# Editing a minibinder against a Rheinheimera substrate-binding protein

The target is a transporter substrate-binding domain-containing protein from Rheinheimera, or possibly one domain of it. All structures and binding outcomes here are computed predictions, and none has been measured.

Target: MKGFCVAWLGWLCVIGWEPGLHAAEPPLASLPRAQIYLITEEMPAPDCTESAATQRLRRQLAQFPALRYDIQYVSWPKALAEVARRSDALVYKIARTPSREQRYLWLFPNETSNLHLYTLADQPLRHKSLKQLQQQPGLTIACPAQSAHCEMLRLRGFTKEQIMEVRLTAQTSVERLLLAKRVQFIAVAAEDFRRRMAILQVPPQDYVTGPQVASLTDYLAGGPTLHPALRQLLTRDTVPQP

Starting binder, 74 residues: EFVRLPNGTKMDDDGVGIFIQQAWHRNFGPAASPDSDFDADNPDDVRRLRDVMLERSGFTPEQWDAFLAAYKRA

Folding the sequences together gives this model.
């Protein structure tokens, strides 16, 4: 009655090398927490009231109750860098432009807006057409660095010498350069310009809306490395149409 | 590298800088020149802005201290 039970159990312990354990099934897809980047210009008002764009984003994302996310306000260059690099990163309010078309996954449109030149009420060139401004010697137009606004100015035929790309800081913005008369015009979307000037307490009679440069539609977008679970959740089935 | 607004939303140092200047100019006058900007080295500016942020914007003292520290890093 002395059985080989111990040898039988010892042989089972050696089976721990089974190929299934070595080839370990990939973890079941899990939905990572999304990191959603907005530009600093969309940060809340000083009373912490969120911008209209942020509120639209939250309403759009409410359609996905399984989605967990954090909203972060960062500089525009950082937002573009993070979405290009991170699989959990999204950027909101990124304009869909020719140079960007193949570099992003365009998830949801936010808003279509008109990009205008703006200037001060006492600017001698304030009534010039876009074509007349393109031909104006010594004209300087400011736009935010790495923005679609700078790209649209280039596509409209403004020269490198006419375009000033501005890094936004606590001390520097395109609006402040205009107010200090450091540039003749700035390129800003209409709603953003009005909101920014109201925050700066600049009355409407002190500035002039100049020519329209472009119409831009901005999106929620992911980068090329967007996590498959986020991509699947946030992408409707969009079979290309002939 | 991030601070949080009272609603939990994150902001980096560049965003904090812009937020603080916007809050300053909203409450204490337009950005006519750099001389009108919030000066973190001026104790009167710091006291005046802190009082507004705690009173009107739902900041705790700890949240304000974190924002001011982030502003000074930028």
């Amino acid at each position: 009655m002395k059985g080989f039970c111990v040898a039988w159990l010892g042989w089972l312990c050696v089976i721990g090398w089974e190929p299934g354990l070595h080839a370990a099934e990939p973890p079941l897809a899990s939905l990572p927490r999304a990191q959603i980047y907005l530009i600093t210009e969309e940060m809340p008002a000083p009373d912490c009231t969120e911008s209209a764009a942020t509120q639209r984003l939250r309403r759009q994302l409410a359609q996905f109750p399984a989605l967990r996310y954090d909203i972060q306000y960062v500089s525009w260059p950082k937002a573009l860098a993070e979405v290009a690099r991170r699989s959990d990163a999204l950027v909101y309010k990124i304009a869909r432009t020719p140079s960007r078309e193949q570099r992003y996954l365009w998830l949801f449109p936010n808003e279509t807006s008109n990009l205008h030149l703006y200037t001060l009420a006492d600017q001698p060139l304030r009534h010039k057409s876009l074509k007349q401004l393109q031909q104006q010697p010594g004209l300087t137009i400011a736009c935010p660095a790495q923005s679609a606004h700078c790209e649209m100015l280039r596509l409209r035929g403004f020269t490198k010498e006419q375009i000033m790309e501005v890094r936004l800081t606590a001390q520097t913005s395109v609006e402040r350069l205009l107010l200090a008369k450091r540039v003749q015009f700035i390129a800003v979307a209409a709603e953003d310009f009005r909101r920014r000037m109201a925050i700066l307490q600049v009355p409407p009679q002190d500035y002039v809306t100049g020519p329209q440069v472009a119409s831009l539609t901005d999106y929620l977008a992911g980068g090329p490395t967007l996590h498959p679970a986020l991509r699947q959740l946030l992408t409707r089935d969009t079979v290309p149409q002939p | 590298e991030f601070v949080r607004l009272p609603n939990g939303t994150k902001m980096d140092d560049d965003g904090v800088g812009i937020f603080i200047q916007q809050a300053w100019h909203r409450n204490f006058g337009p950005a006519a020149s750099p001389d009108s900007d919030f000066d973190a080295d001026n104790p009167d500016d710091v006291r005046r802005l802190r009082d507004v942020m705690l009173e009107r914007s739902g900041f705790t003292p700890e949240q304000w201290d974190a924002f001011l520290a982030a502003y000074k890093r930028a």

In the starting model, the binder's second strand pairs with the target strand at I71 to Y73. The binder's first helix lies against target M43 and P46 and reaches toward L168 to A170 and I199 to Q201. Each trial edits the parent, meaning the best design so far.

## Trial 1: A23F and R26N

Binder A23, in the first helix, rests on target P46. R26 touches the same proline, and its backbone hydrogen-bonds to target Q201. The pair of edits is predicted to destabilize the complex greatly, and no reliable pose emerges. A phenyl ring may not fit where alanine's methyl sits, though R26N could contribute.

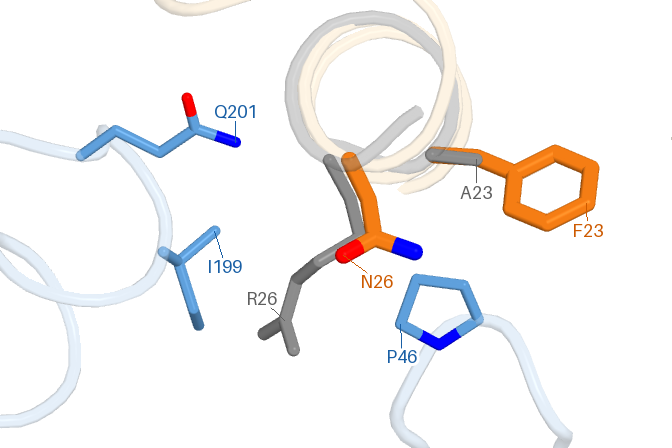
R26N and A23F near target P46, I199 and Q201, with old side chains gray, new ones orange and target residues blue. In every panel, a dashed line is a polar contact in that particular model; a bond that most other predictions lack is treated as absent in the text.

## Trial 2: D12N and I18L

Binder D12 pairs its backbone with target Y73 and touches V74. I18, in the first helix, contacts target T40, M43, L168 and T169. These edits are predicted to destabilize the complex, leaving its geometry uncertain. Both are conservative, so the aspartate's charge or the isoleucine's exact shape may matter.

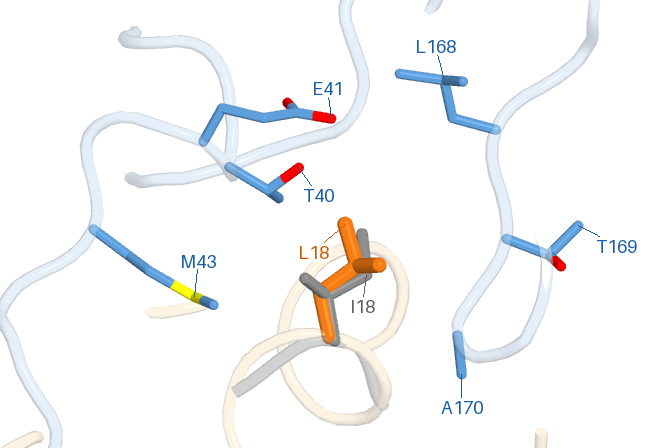
I18L among target T40, E41, M43, L168, T169 and A170.

## Trial 3: M53W and F59L

Binder M53, in the second helix, grazes target P46, while loop residue F59 grazes C48. The prediction is a less stable complex, with no dependable pose. Such marginal contacts explain little, and the edits may instead disturb the binder's own packing.

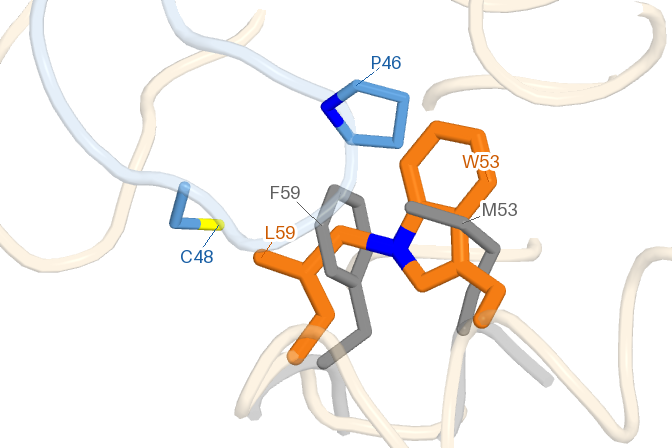
F59L and M53W beside target P46 and C48.

## Trial 4: K10L and R26A

Binder K10 pairs its backbone with target I71 and Y73 and lies against Q72. R26 touches target P46 and bonds to Q201. Predicted stability is essentially unchanged, and the parent stays. L10 keeps the lysine's contacts, while A26 loses P46 but retains its backbone bond. The backbone seems to do much of the work at both positions.

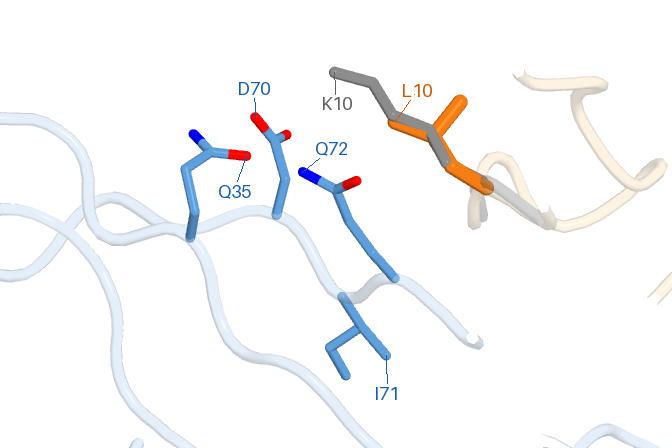
K10L with target Q35, D70, I71 and Q72.

## Trial 5: L5N and I18P

Binder L5, on the first strand, touches target P44, and I18 sits against M43 and its neighbors. A large destabilization is predicted, and the binder cannot be placed reliably. Proline lacks the amide hydrogen that a helix uses, and asparagine makes a nonpolar contact polar, so either could be responsible.

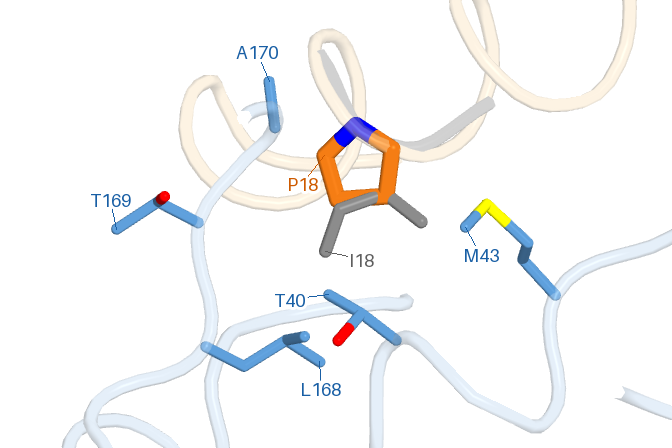
I18P laid onto the parent's pose, near target T40, M43, L168, T169 and A170.

## Trial 6: T9S and G15K

Binder T9, on the second strand, leans on target Y73. G15, in the first helix, only brushes T40 and M43. Together the edits are predicted to stabilize the complex greatly, and this design becomes the parent.

S9 hydrogen-bonds to target R58, and K15 lies against T40 and S75. Binder L5 gains target Y73 and binder K10 bonds to Q35, although contacts with Q72 (from F2), Q201 (from R26) and R176 (from D37) are lost. Lysine may fill space that glycine left empty, and it also favors a helix more, but neither edit is tested alone.

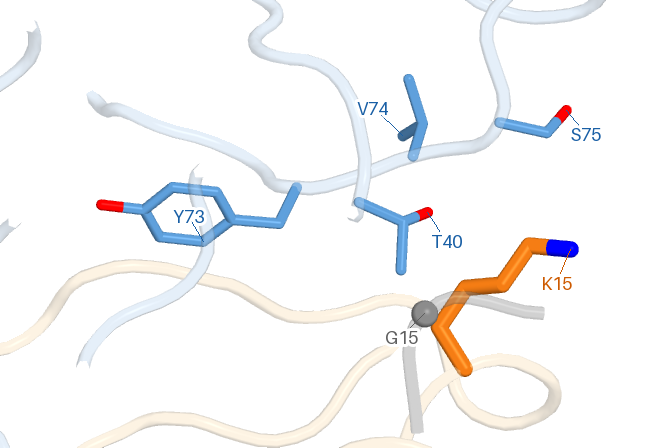
G15K near target T40, Y73, V74 and S75.

## Trial 7: I18L and M53R

Binder I18 now contacts target T40, M43 and A170, and M53 remains at the fringe of P46. The edits are predicted to destabilize the complex severely, with no trustworthy pose. Both I18L variants have lost ground, which suggests that isoleucine's branching suits this spot. However, both M53 variants have lost ground too.

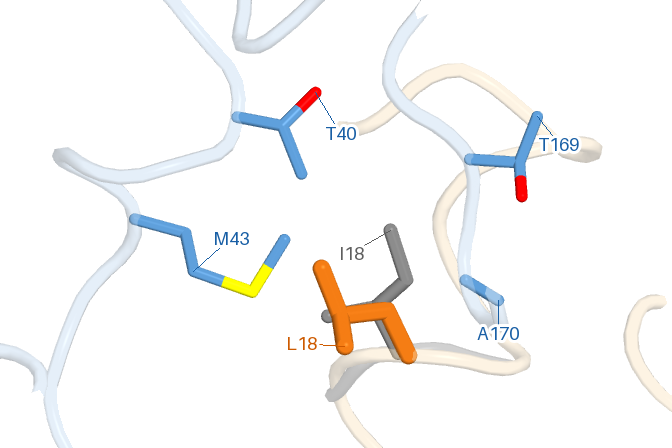
I18L laid onto the parent's pose, with target T40, M43, T169 and A170.

## Trial 8: A23Y and F59V

Binder A23 sits on target P46, and F59 now lies against C48. Predicted stability falls sharply. Y23 still touches P46, but V59 hardly reaches C48, and binder K10 loses its bond to target Q35. As in trial 1, a ring at position 23 may be too bulky, and the smaller valine probably costs packing as well.

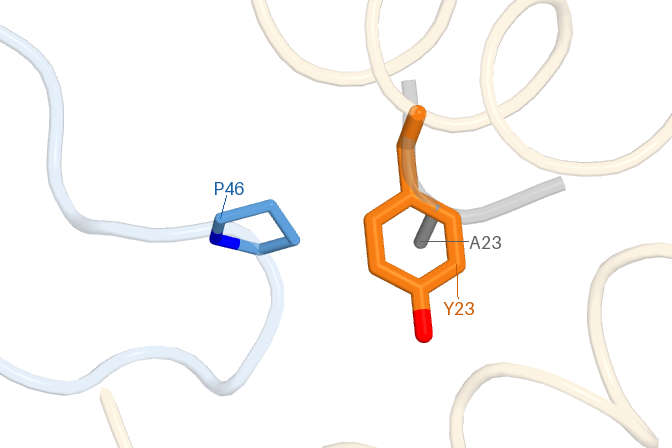
A23Y against target P46.

## Trial 9: S9L and K10V

Binder S9 bonds to target R58. Besides pairing with the target strand and touching Q72, K10 now bonds to Q35 and forms a salt bridge with D70. This variant is predicted to destabilize the complex strongly, and its pose is unresolved. Neither new side chain can make those polar contacts. Since leucine was tolerated at position 10 earlier, valine's shape or the change at position 9 may matter more than the lost charge.

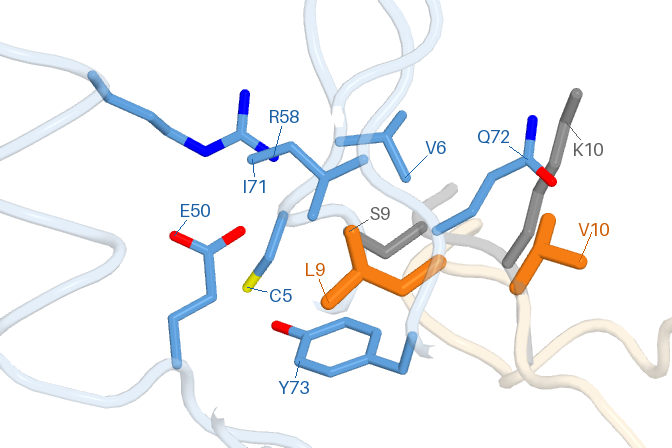
K10V and S9L with target C5, V6, E50, R58, I71, Q72 and Y73.

## Trial 10: L5F and D12F

Binder L5 touches target P44 and Y73. D12 pairs with Y73, bonds to Q72, touches V74 and forms a salt bridge with K78. The modelled complex is much less stable. F5 adds a contact with target M43, and F12 still touches V74 and K78, but the salt bridge and the hydrogen bonds at position 12 disappear. Nonpolar contact apparently cannot replace these polar links.

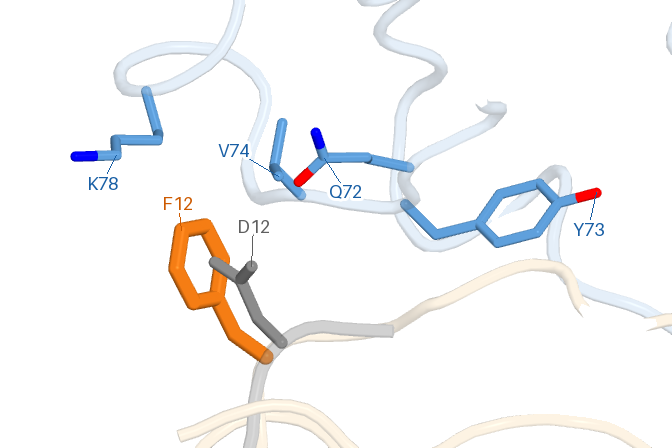
D12F beside target Q72, Y73, V74 and K78.

## Trial 11: K10R and P30R

Binder K10 contacts target Q35, D70 and I71 to Y73, while loop residue P30 rests on Q201. The edits are predicted to stabilize the complex, and both pass into the new parent.

R10 keeps the strand pairing and Q72 but loses Q35 and D70, and R30 just skims target L200. Binder S9 loses target R58, and K15 loses T40. The gains come along the first helix, where Q21 meets target A170, H25 meets L200 and R26 regains its bond to Q201. Removing the proline may let this helix settle more closely.

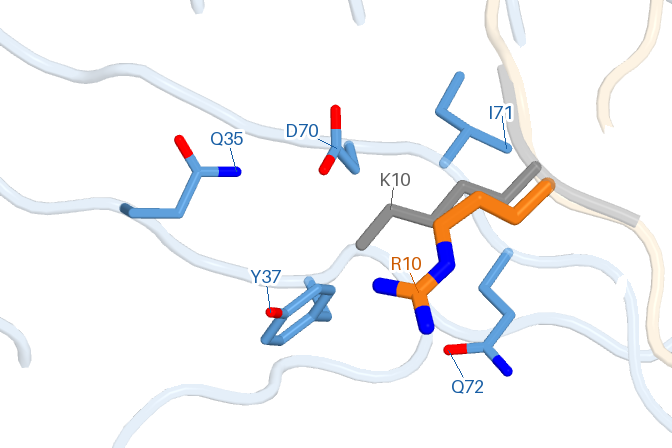
K10R with target Q35, Y37, D70, I71 and Q72.

## Trial 12: R10E and Q22N

Binder R10 lies against target Q72, and Q22, in the first helix, touches I199. A steep drop in stability is predicted. E10 keeps the strand pairing and adds a bond to Q72, and N22 still reaches I199. However, binder M11 loses target P44 and Y73, and K15 loses M43. A negative charge near target D70, or the shorter side chain at position 22, may shift the binder.

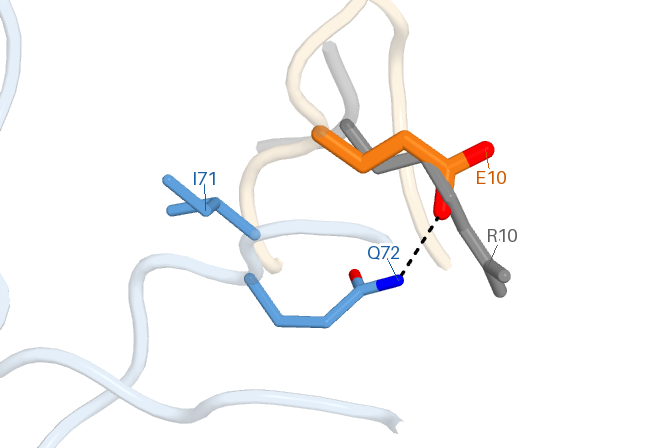
R10E near target I71 and Q72, with the old binder laid onto the new pose.

## Trial 13: R10I and D12I

Binder R10 and D12 both pair with the target strand, and D12 also forms a salt bridge with K78. Replacing them is predicted to destabilize the complex heavily, and no clear pose remains. Isoleucine cannot make that salt bridge, though the edit at position 10 may also be costly.

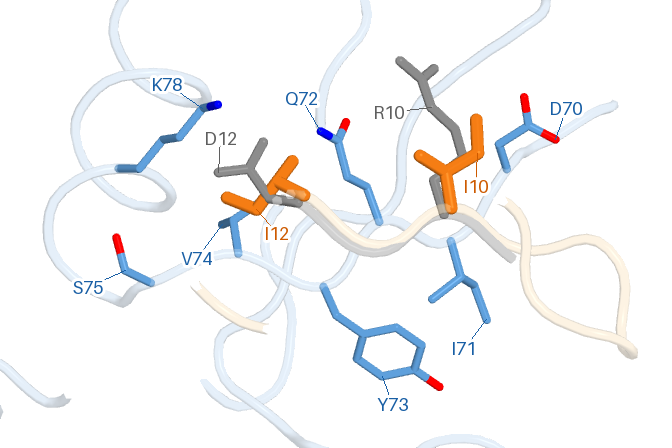
R10I and D12I laid onto the parent's pose, with target D70, I71, Q72, Y73, V74, S75 and K78.

## Trial 14: R10I and G29L

Binder R10 pairs with target I71 and Y73, while loop residue G29 makes slight contact with Q201. The computed result is a large destabilization with an uncertain pose. Valine and isoleucine usually suit strands, yet every variant carrying one at position 10 has fared badly, so branching next to the backbone may fit poorly here. The loop could also need glycine's flexibility.

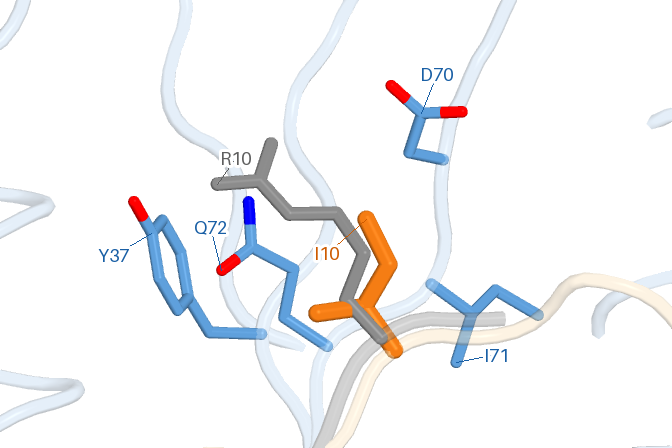
R10I near target Y37, D70, I71 and Q72.

## Trial 15: M11L and F19S

Binder M11, on the second strand, touches target P44 and Y73. F19, in the first helix, covers M43, P44, P46 and C48. These edits are predicted to destabilize the complex substantially, without a credible pose. Serine probably leaves a nonpolar patch uncovered, and leucine may not match methionine's reach.

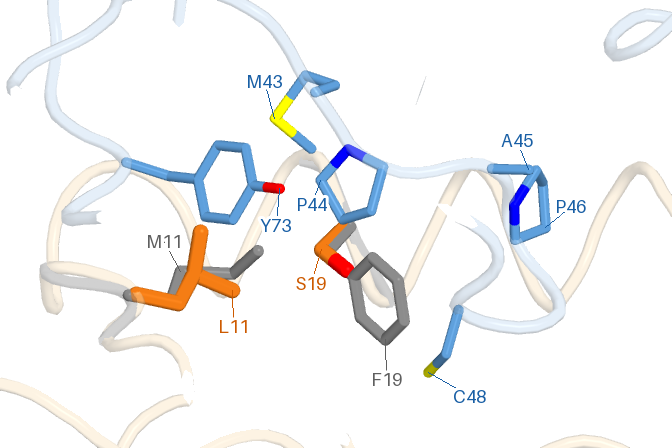
F19S and M11L laid onto the parent's pose, with target M43, P44, A45, P46, C48 and Y73.

## Trial 16: R10K and R26Y

Binder R10 touches target Q72 and pairs with the strand, while R26 contacts P46 and Q201. Predicted stability holds about level, so the parent is kept. K10 makes the same contacts, and Y26 keeps P46 but loses the Q201 bond. Lysine and arginine look interchangeable at position 10, hinting that P30R mattered more in trial 11.

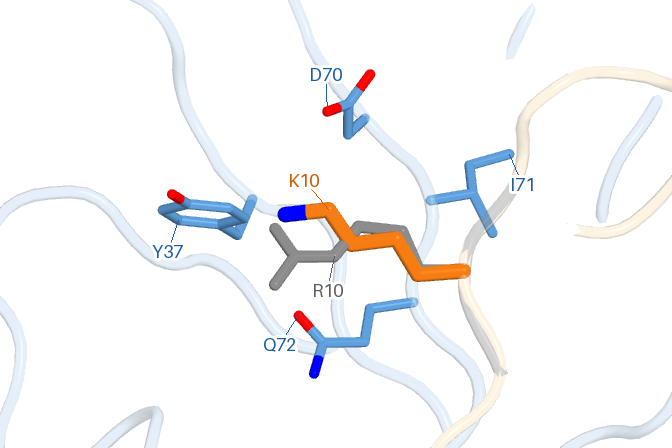
R10K with target Y37, D70, I71 and Q72.

## Trial 17: F19Y and S57F

Binder F19 covers the patch around target P44 and P46, and loop residue S57 touches D47. The complex is predicted to be far less stable, and its arrangement is unclear. Tyrosine may bury a hydroxyl without a partner, or phenylalanine may crowd the acidic D47.

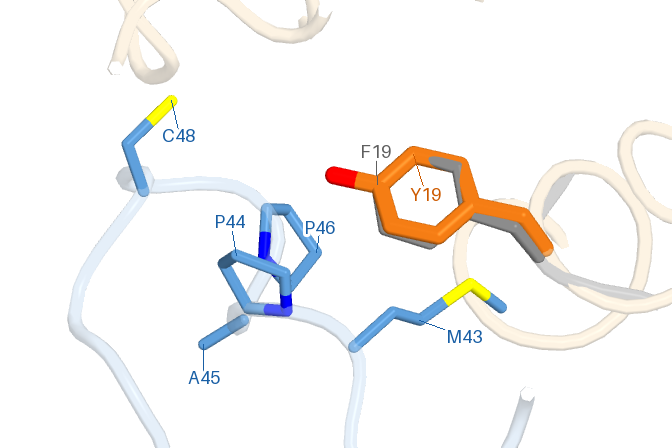
F19Y among target M43, P44, A45, P46 and C48.

## What this target wants

The best design comes from trial 11 and carries T9S, K10R, G15K and P30R. Its interface is confidently modelled, and its complex is predicted to be much more stable than the starting one.

Final binder: EFVRLPNGSRMDDDKVGIFIQQAWHRNFGRAASPDSDFDADNPDDVRRLRDVMLERSGFTPEQWDAFLAAYKRA

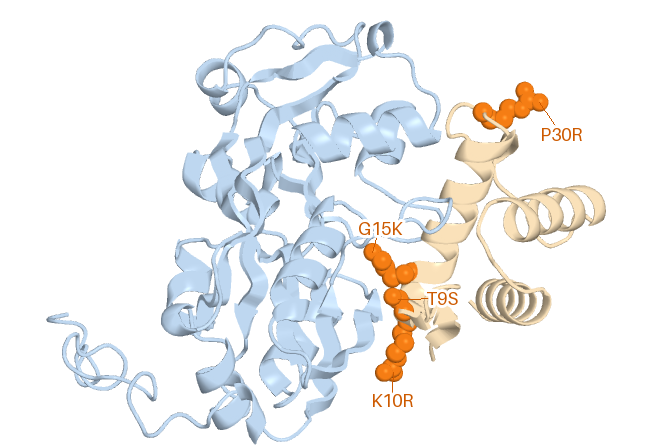
The final complex, with the target pale blue, the binder pale orange and side chains that differ from the start as orange spheres.

Because the edits came in pairs, preferences at single positions are inferences. The predictions favor a binder strand whose positions 10 and 12 pair with target I71 and Y73. Position 10 accepts arginine or lysine, and leucine in the starting design, while variants with valine, isoleucine or glutamate fare poorly. Position 12 does best as aspartate, facing target K78.

The nonpolar surface around target M43, P44 and P46 favors binder M11, I18 and F19, with a small alanine at position 23. Serine at 9 and lysine at 15 are favored together, and in the final model K15 forms a salt bridge with target E41. Position 26 tolerates alanine or tyrosine, and arginine appears preferable to proline at 30.

The predictions argue against rings at position 23, a hydroxyl at 19, a smaller residue than phenylalanine at 59 and loss of the charge at 12. Even the modest swap of isoleucine for leucine at 18 is best avoided.